# Designing a Nanobody Against a Panacea Domain Protein

A phenylalanine on a loop is the landmark of this site on our target, an antitoxin SocA-like Panacea domain-containing protein. All structures and effects here are computed rather than measured, by comparing predicted interfaces.

Target: MANNRVYPLWLVNTFLDKYGANGDISHMKAQKLAYLTHGHWLQTHDEPFLSENPQVWTYGPVFSTLYQDLKDYRNEIISHPVVFAFDDDPENPTRVTDPEIVSVVEKVWKKYGKCSGTSLSDLTHAPNSPWSEMAKKYNYRVPKGLEIPVDLIKKHYRTQVPSLD

Starting nanobody: QVQLVESGGGSVQAGGSLRLSCAASGVIFSEIAMGWFRQAPGKQREFVAAILYEGGVTYYADSVKGRFTITRDNAKNTMYLQMDSLKPEDTAVYYCNAKDYSSRRPRYDYWGQGTQVTVSS

Predicted structure:
């Protein structure tokens, strides 16, 4: 998967298309589902599929372009796929259809879909998490835009996070 | 009033390079997504490349990946498209596009007038 073609919003749109009708996906939960999918993908693949790395933010890892796409939702529930800025057809928002990625999405939802956004936030910036390692490295004075490297996430998910099966 | 002005088009031999520019005015440049589209005669307009928001995350169509590079200069309110290893199939009118939008509001699409790129064998 060269050039990291999957924009984080497209991945979130796959979750929204499949599960958004349940009425439980907020912006925060969308960020955490995207991060968990990224991490679990790296358990079995050497290269990421997303177009960007997550960044170290106060309450956990955040994909910055996804933040910009969803910030106007604030704390509201997002029920339907969200239009990507360069979608050809605004009536048909882009989502991920690659069966291998969709399989990971389904497994992530099965394991984490009933968790609250705050529960997932706690998980993703817990001690010994990739977020915590980056924050500690900078004495909790993190520069704006600091990314969490792929290799750090890969190592964590391969050594400390159970497989999705 | 939003204005997008393209420049840098022209004729080049296959394997050559061109650099397109798009100067934007009337927008908060850091809050817009910018991109390039192209249209060859008798074909639909197609996406080429985009550069998103302040962070500068880029996306490329498969047909140009590895050959084209999109950049932005926020201080000059200008987006660039460096086109290397040009092929005859890259011949088209290239349009600058800016989208000033949030996910909750209808998108506002702004388009330049276009600049012709011609690649001869």
């Amino acid at each position: 998967m060269a050039n990291n073609r999957v924009y984080p919003l497209w991945l979130v749109n796959t979750f929204l298309d499949k599960y958004g009708a349940n009425g439980d996906i907020s912006h925060m939960k969308a960020q955490k589902l995207a991060y968990l999918t990224h991490g679990h993908w790296l358990q079995t693949h050497d290269e990421p599929f997303l177009s960007e790395n997550p960044q170290v933010w106060t309450y956990g890892p955040v994909f910055s372009t996804l933040y910009q796409d969803l910030k106007d939702y604030r704390n509201e529930i997002i029920s339907h796929p969200v239009v990507f800025a360069f979608d050809d057809d605004p009536e048909n928002p882009t989502r991920v259809t690659d069966p291998e990625i969709v399989s990971v999405v389904e497994k992530v939802w099965k394991k984490y879909g009933k968790c609250s956004g705050t529960s997932l936030s706690d998980l993703t910036h817990a001690p010994n998490s990739p977020w915590s390692e980056m924050a500690k490295k900078y004495n909790y004075r993190v520069p704006k835009g600091l990314e969490i490297p792929v290799d750090l996430i890969k190592k964590h998910y391969r050594t400390q996070v159970p497989s999705l099966d | 009033q939003v204005q997008l002005v393209e420049s840098g088009g022209g004729s080049v031999q296959a394997g050559g390079s061109l650099r397109l520019s798009c100067a934007a005015s009337g927008v908060i440049f850091s809050e817009i997504a910018m991109g390039w589209f192209r249209q060859a005669p008798g074909k639909q307009r197609e996406f080429v490349a985009a550069i998103l928001y302040e962070g500068g995350v880029t996306y490329y169509a498969d047909s140009v990946k590895g050959r084209f590079t999109i950049t932005r200069d926020n201080a000059k309110n200008t987006m660039y498209l460096q086109m290397d290893s040009l092929k005859p199939e890259d011949t088209a009118v290239y349009y600058c596009n800016a989208k000033d939008y949030s996910s909750r509001r209808p998108r506002y699409d702004y388009w330049g007038q276009g600049t012709q790129v011609t690649v001869s064998s």

Numbering runs sequentially along each chain, without an antibody scheme. The landmark, target Phe86, is surrounded by binder Ala33, Phe37, Phe47, Ala50, Leu52 and Lys99. The binder's CDR3 loop also reaches the target's acidic Asp69, Asp72 and Glu76. Each design modifies the current lead, initially the starting nanobody.

## G35W and A50V

With G35W and A50V, the nanobody ends up binding worse in the prediction. Binder Gly35 in CDR1 grazes target Phe86, and Ala50 in CDR2 rests against it. Enlarging both leaves no reliable pose, perhaps because the ring is crowded out.

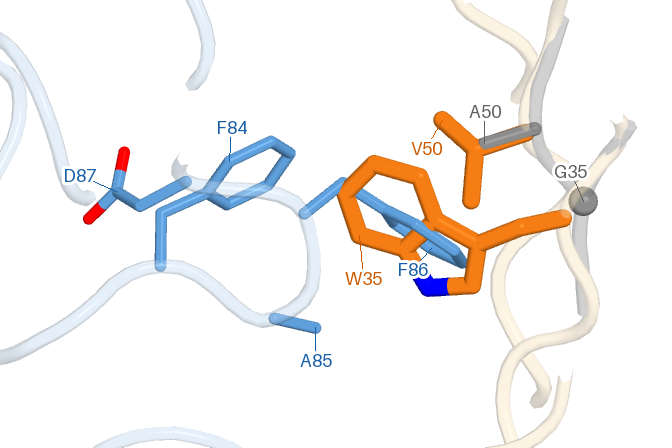
G35W and A50V overlaid on the earlier pose near target Phe86, with old side chains gray, new ones orange and target residues blue. The close-ups each come from a single predicted structure, whose polar contacts are dashed; the description keeps to bonds found in a majority of the models.

## A33F and G35W

With A33F and G35W, the binder may well hold the target less avidly, the model suggests. Two small CDR1 residues beside target Phe86 become aromatic, and the placement turns uncertain. The new rings probably compete for its space.

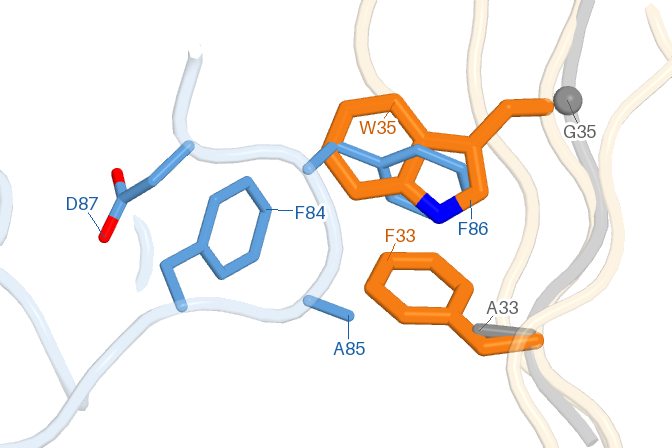
A33F and G35W overlaid on the earlier pose near target Ala85 and Phe86.

## R105N

Modeling suggests that, upon R105N, the binder roughly retains its affinity. Either CDR3 side chain only brushes target Asp72, so the charge seems dispensable. Binder Arg107 loses contact with target Val83 and a hydrogen bond to Ala85. The current lead stays.

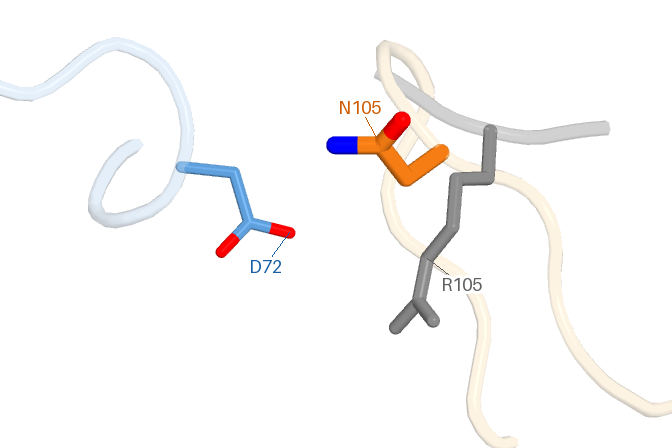
R105N beside target Asp72.

## A50V and Y101L

As for A50V with Y101L, predicted binding ends up worse. Valine adds bulk beside target Phe86, while leucine replaces a CDR3 tyrosine that touches target Ala85 and hydrogen-bonds to the Val83 backbone. No dependable pose emerges, and either change could be responsible.

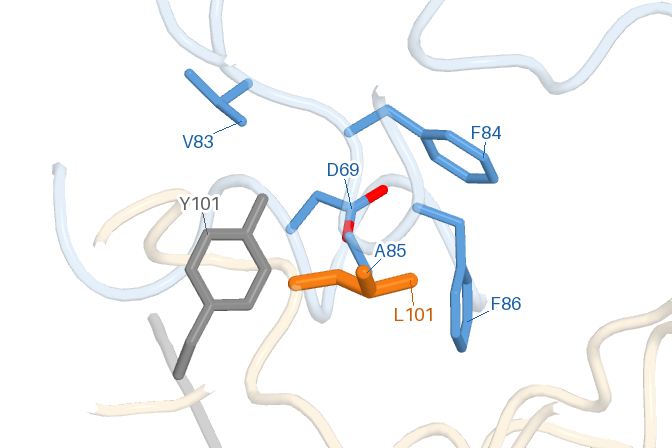
Y101L overlaid on the earlier pose near target Val83 and Ala85.

## G35M

With G35M alone, the binder is expected to bind less avidly. Methionine is flexible and usually suits aromatic neighbors, yet the complex becomes uncertain. Glycine's faint contact with target Phe86 apparently does not signal room for a long side chain.

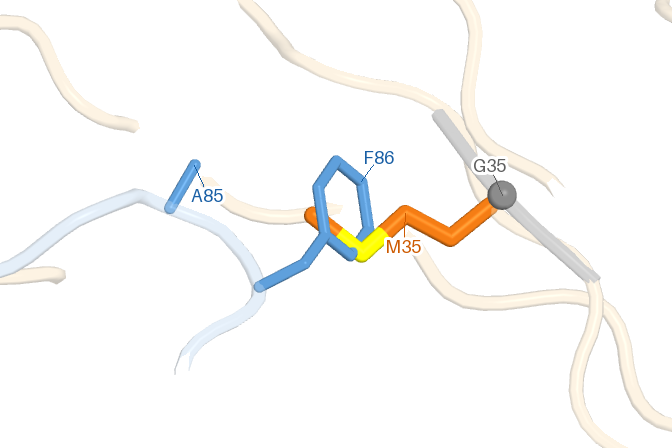
G35M overlaid on the earlier pose near target Ala85 and Phe86.

## G35D and Y59W

Modeling suggests that, upon G35D and Y59W, the binder loses affinity. Aspartate may bury a charge near target Phe86, and tryptophan may fit poorly where CDR2's Tyr59 meets target Phe84. Neither effect is isolated, and the pose is unresolved.

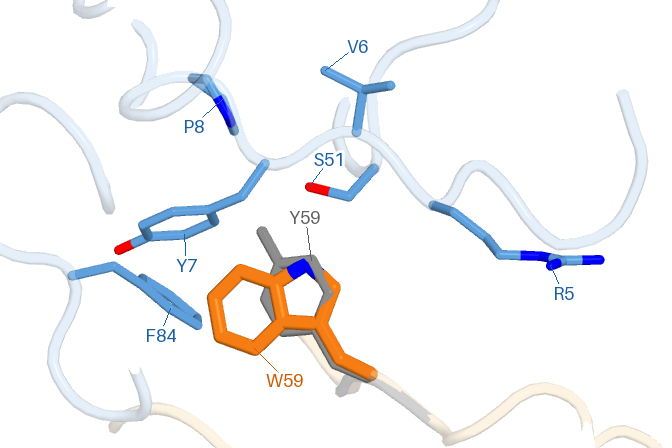
Y59W overlaid on the earlier pose near target Tyr7 and Phe84.

## A33P

As for A33P, the nanobody ends up binding far better in the prediction. Proline keeps alanine's contact with target Phe86 and adds Ala85. Its compact ring plausibly fills a gap while stiffening CDR1. Elsewhere, binder Tyr101 gains target Phe84, and binder Arg107 loses target Val83. This becomes the current lead.

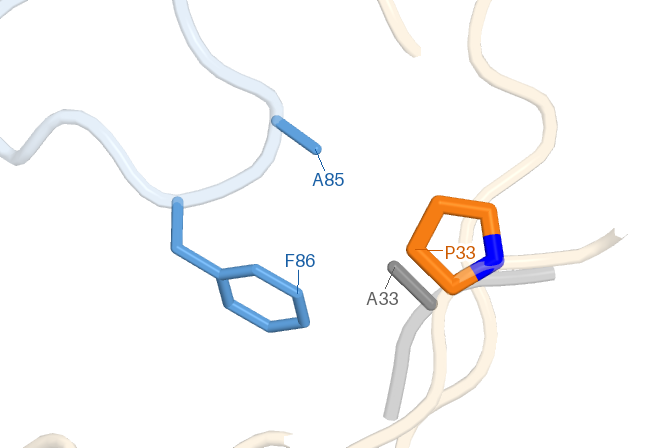
A33P beside target Ala85 and Phe86.

## L52I

With L52I, the modeled binder may well bind much as before. This CDR2 position keeps target Phe84 and Phe86 and picks up Tyr7, while binder Arg107 gains a hydrogen bond to the target's Phe84 backbone. Either hydrophobic isomer seems adequate, and leucine stays.

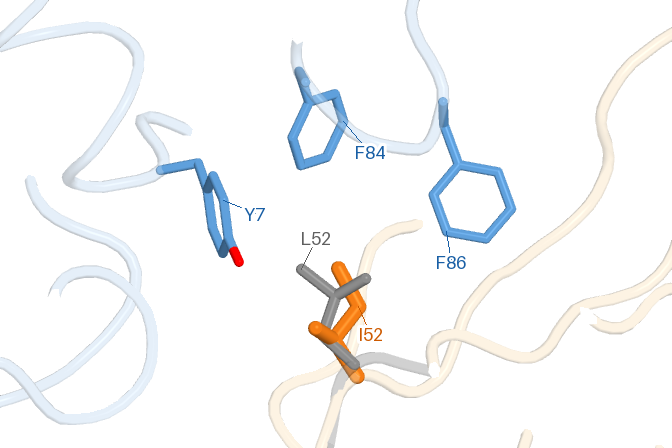
L52I among target Tyr7, Phe84 and Phe86.

## G55A and R104K

Modeling suggests that, upon G55A and R104K, the binder gains affinity. In CDR2, alanine skims target Ser64 and Thr65, where glycine has no lasting contact. In CDR3, lysine preserves arginine's contacts with target Asp72 and Tyr73 and its salt bridge to Glu76. These small differences do not reveal which substitution helps. Both are carried forward.

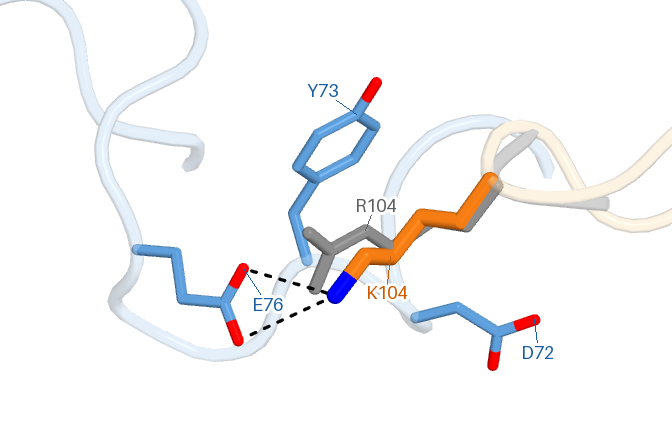
R104K beside target Asp72, Tyr73 and Glu76.

## P33V

As for P33V, predicted binding ends up far worse. Proline's fit against target Ala85 and Phe86 gives way to an uncertain pose. Valine is similar in size, so ring shape or backbone restraint probably matters.

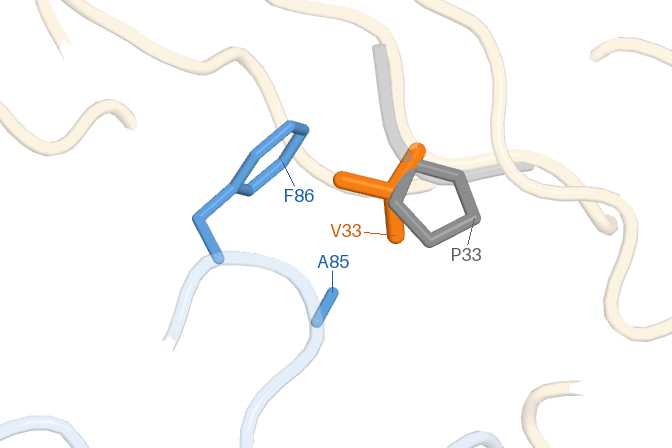
P33V beside target Ala85 and Phe86.

## R105N and R107F

With R105N and R107F, the binder is predicted to bind less avidly. Position 105 has no stable contact before or after. Arg107 in CDR3 touches target Ala85 and hydrogen-bonds to the backbone of Phe84, Ala85 and Asp87. A phenylalanine side chain cannot donate such bonds and here finds no steady partner, which may explain the loss.

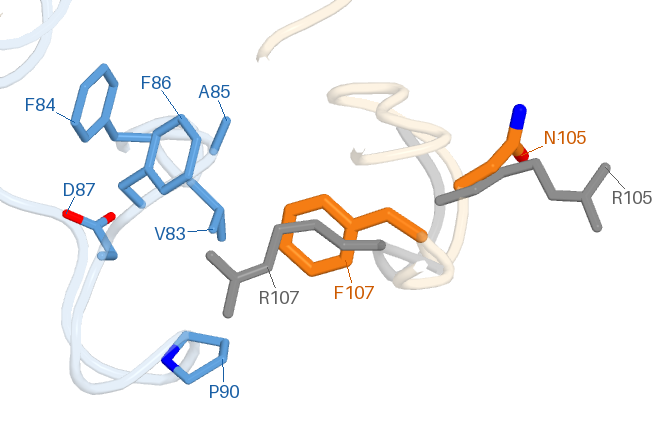
R107F and R105N, with target Val83 through Asp87.

## F29I and R107F

Modeling suggests that, upon F29I and R107F, the binder gains a great deal of affinity. Arg107's hydrogen bonds disappear again, but now Phe107 lies against the target's hydrophobic Val83 and Ala85. Binder Lys99 gains a hydrogen bond to the target's Ala85 backbone, and binder Ser103 meets target Tyr73.

Position 29 in CDR1 has no persistent target contact in either form, so any effect is presumably indirect. Neither substitution is tested alone, and both enter the current lead.

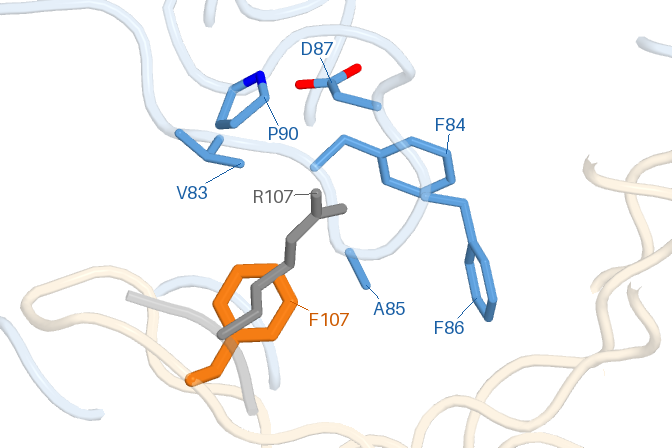
R107F near target Val83 and Ala85.

## Y53E and S102A

As for Y53E with S102A, computed binding ends up far worse. Binder Tyr53 in CDR2 lies against target Thr65 and Gln68 and hydrogen-bonds to Asp69, while binder Ser102 bonds to target Asp72. Both hydroxyls vanish, and the added negative charge probably repels these acids. No trustworthy pose remains.

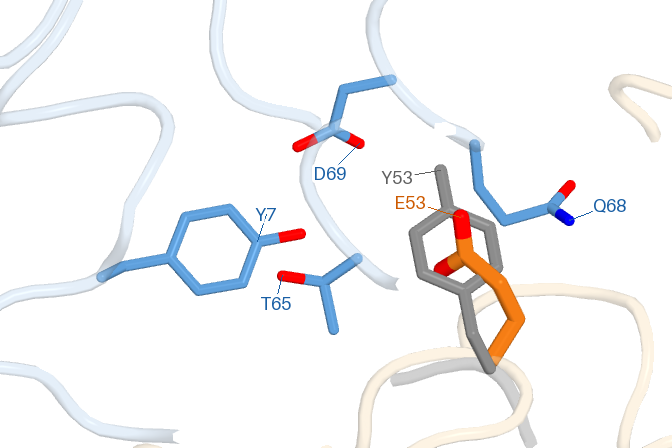
Y53E overlaid on the earlier pose near target Thr65, Gln68 and Asp69.

## P33L

With P33L, the binder may well bind far less avidly, according to the model. Leucine removes proline's restraint and adds bulk beside target Ala85 and Phe86. Either could explain why the complex no longer settles convincingly.

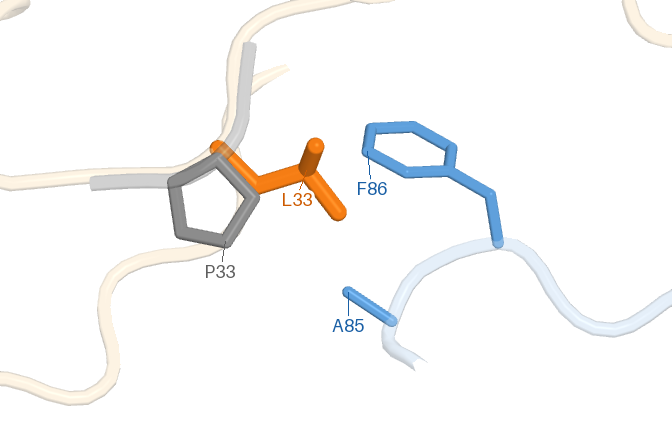
P33L overlaid on the earlier pose near target Ala85 and Phe86.

## A50N

Modeling suggests that, upon A50N, the binder loses much of its affinity. A methyl group against target Phe86 becomes a larger, polar amide, and the placement grows doubtful. The pocket likely offers it neither room nor hydrogen-bond partners.

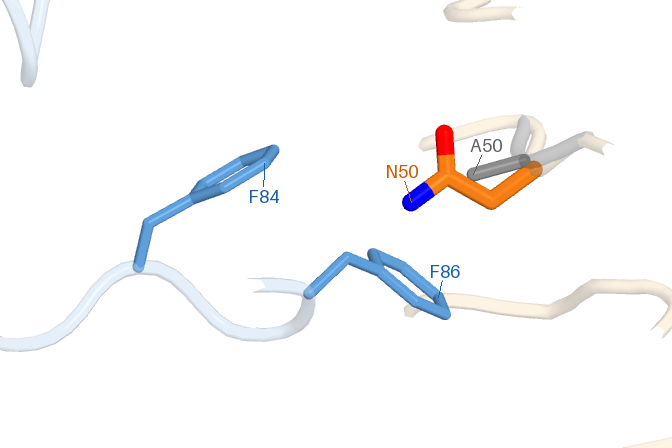
A50N overlaid on the earlier pose near target Phe84 and Phe86.

## Y101I

As for Y101I, predicted binding ends up worse. Tyrosine touches target Asp69 and Ala85 and bonds to the Val83 backbone, whereas isoleucine merely grazes Lys71 and Asp72. Binder Ser102 and Ser103 also lose their hydrogen bonds, suggesting that CDR3 rearranges. New contacts from binder Arg105, including a salt bridge to target Asp69, apparently cannot compensate.

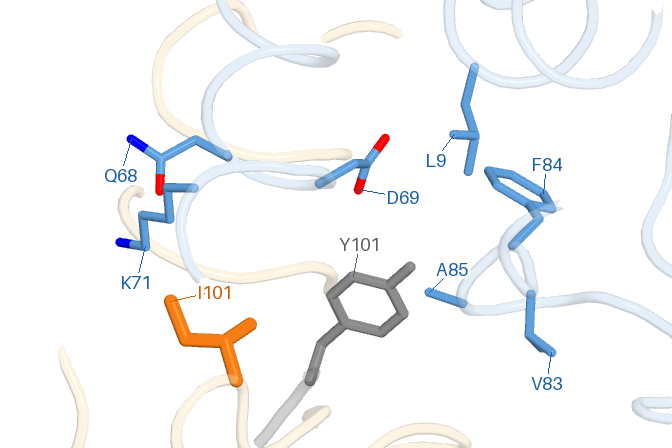
Y101I near target Asp69, Lys71 and Val83.

## G35A and S103L

With G35A and S103L, the binder is expected to bind far less avidly. Ala35 now presses against target Phe86, but Leu103 loses serine's hydrogen bond to the target's Asp69 backbone and its contact with Tyr73. Binder Tyr101 loses its contacts too. Either substitution might displace CDR3.

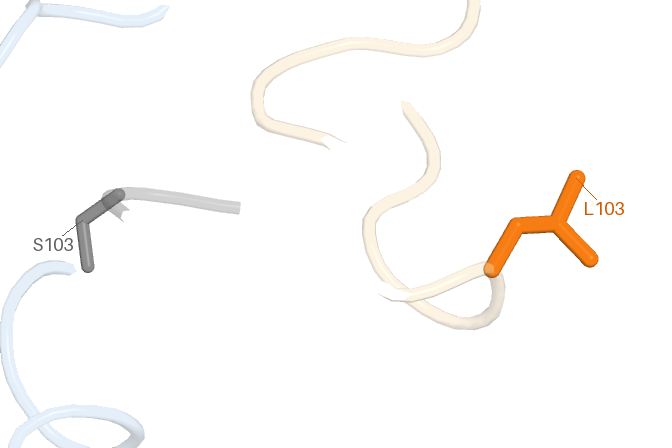
S103L, with the old binder overlaid on the new pose and no target residue close enough to draw.

## The resulting design

The best design carries F29I, A33P, G55A, R104K and R107F. Its interface is modeled with confidence, and it is predicted to bind far better than the starting nanobody.

Final sequence: QVQLVESGGGSVQAGGSLRLSCAASGVIISEIPMGWFRQAPGKQREFVAAILYEAGVTYYADSVKGRFTITRDNAKNTMYLQMDSLKPEDTAVYYCNAKDYSSKRPFYDYWGQGTQVTVSS

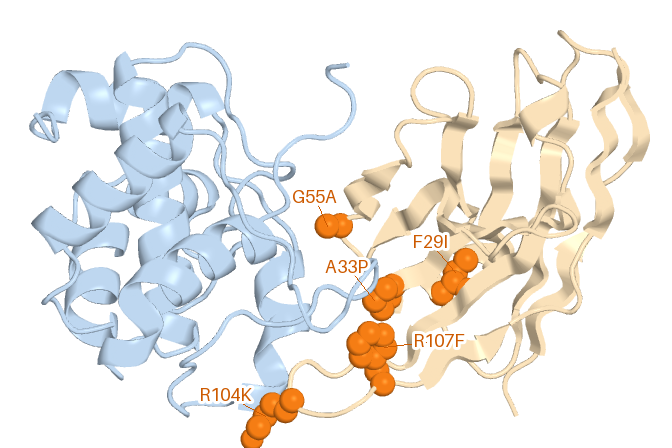
The final complex, with the target pale blue, the binder pale orange and the substituted side chains as orange spheres.

## What this target wants

The predictions favor a close-fitting, largely nonpolar pocket for target Phe86. The binder supplies proline at 33, glycine at 35, alanine at 50 and leucine or isoleucine at 52, alongside framework Phe37 and Phe47. Along the same target loop, they favor binder Tyr101 over isoleucine, and Phe107 when paired with Ile29.

Facing the target's acidic stretch, the favored binder keeps hydrogen-bonding Tyr53, Ser102 and Ser103, though these were only changed alongside another substitution. It also keeps a positive charge at 104 for target Glu76.

The predictions argue against bulky or polar additions to the pocket, against trading away its proline, and against negative charge or lost hydrogen bonds opposite target Asp69 and Asp72.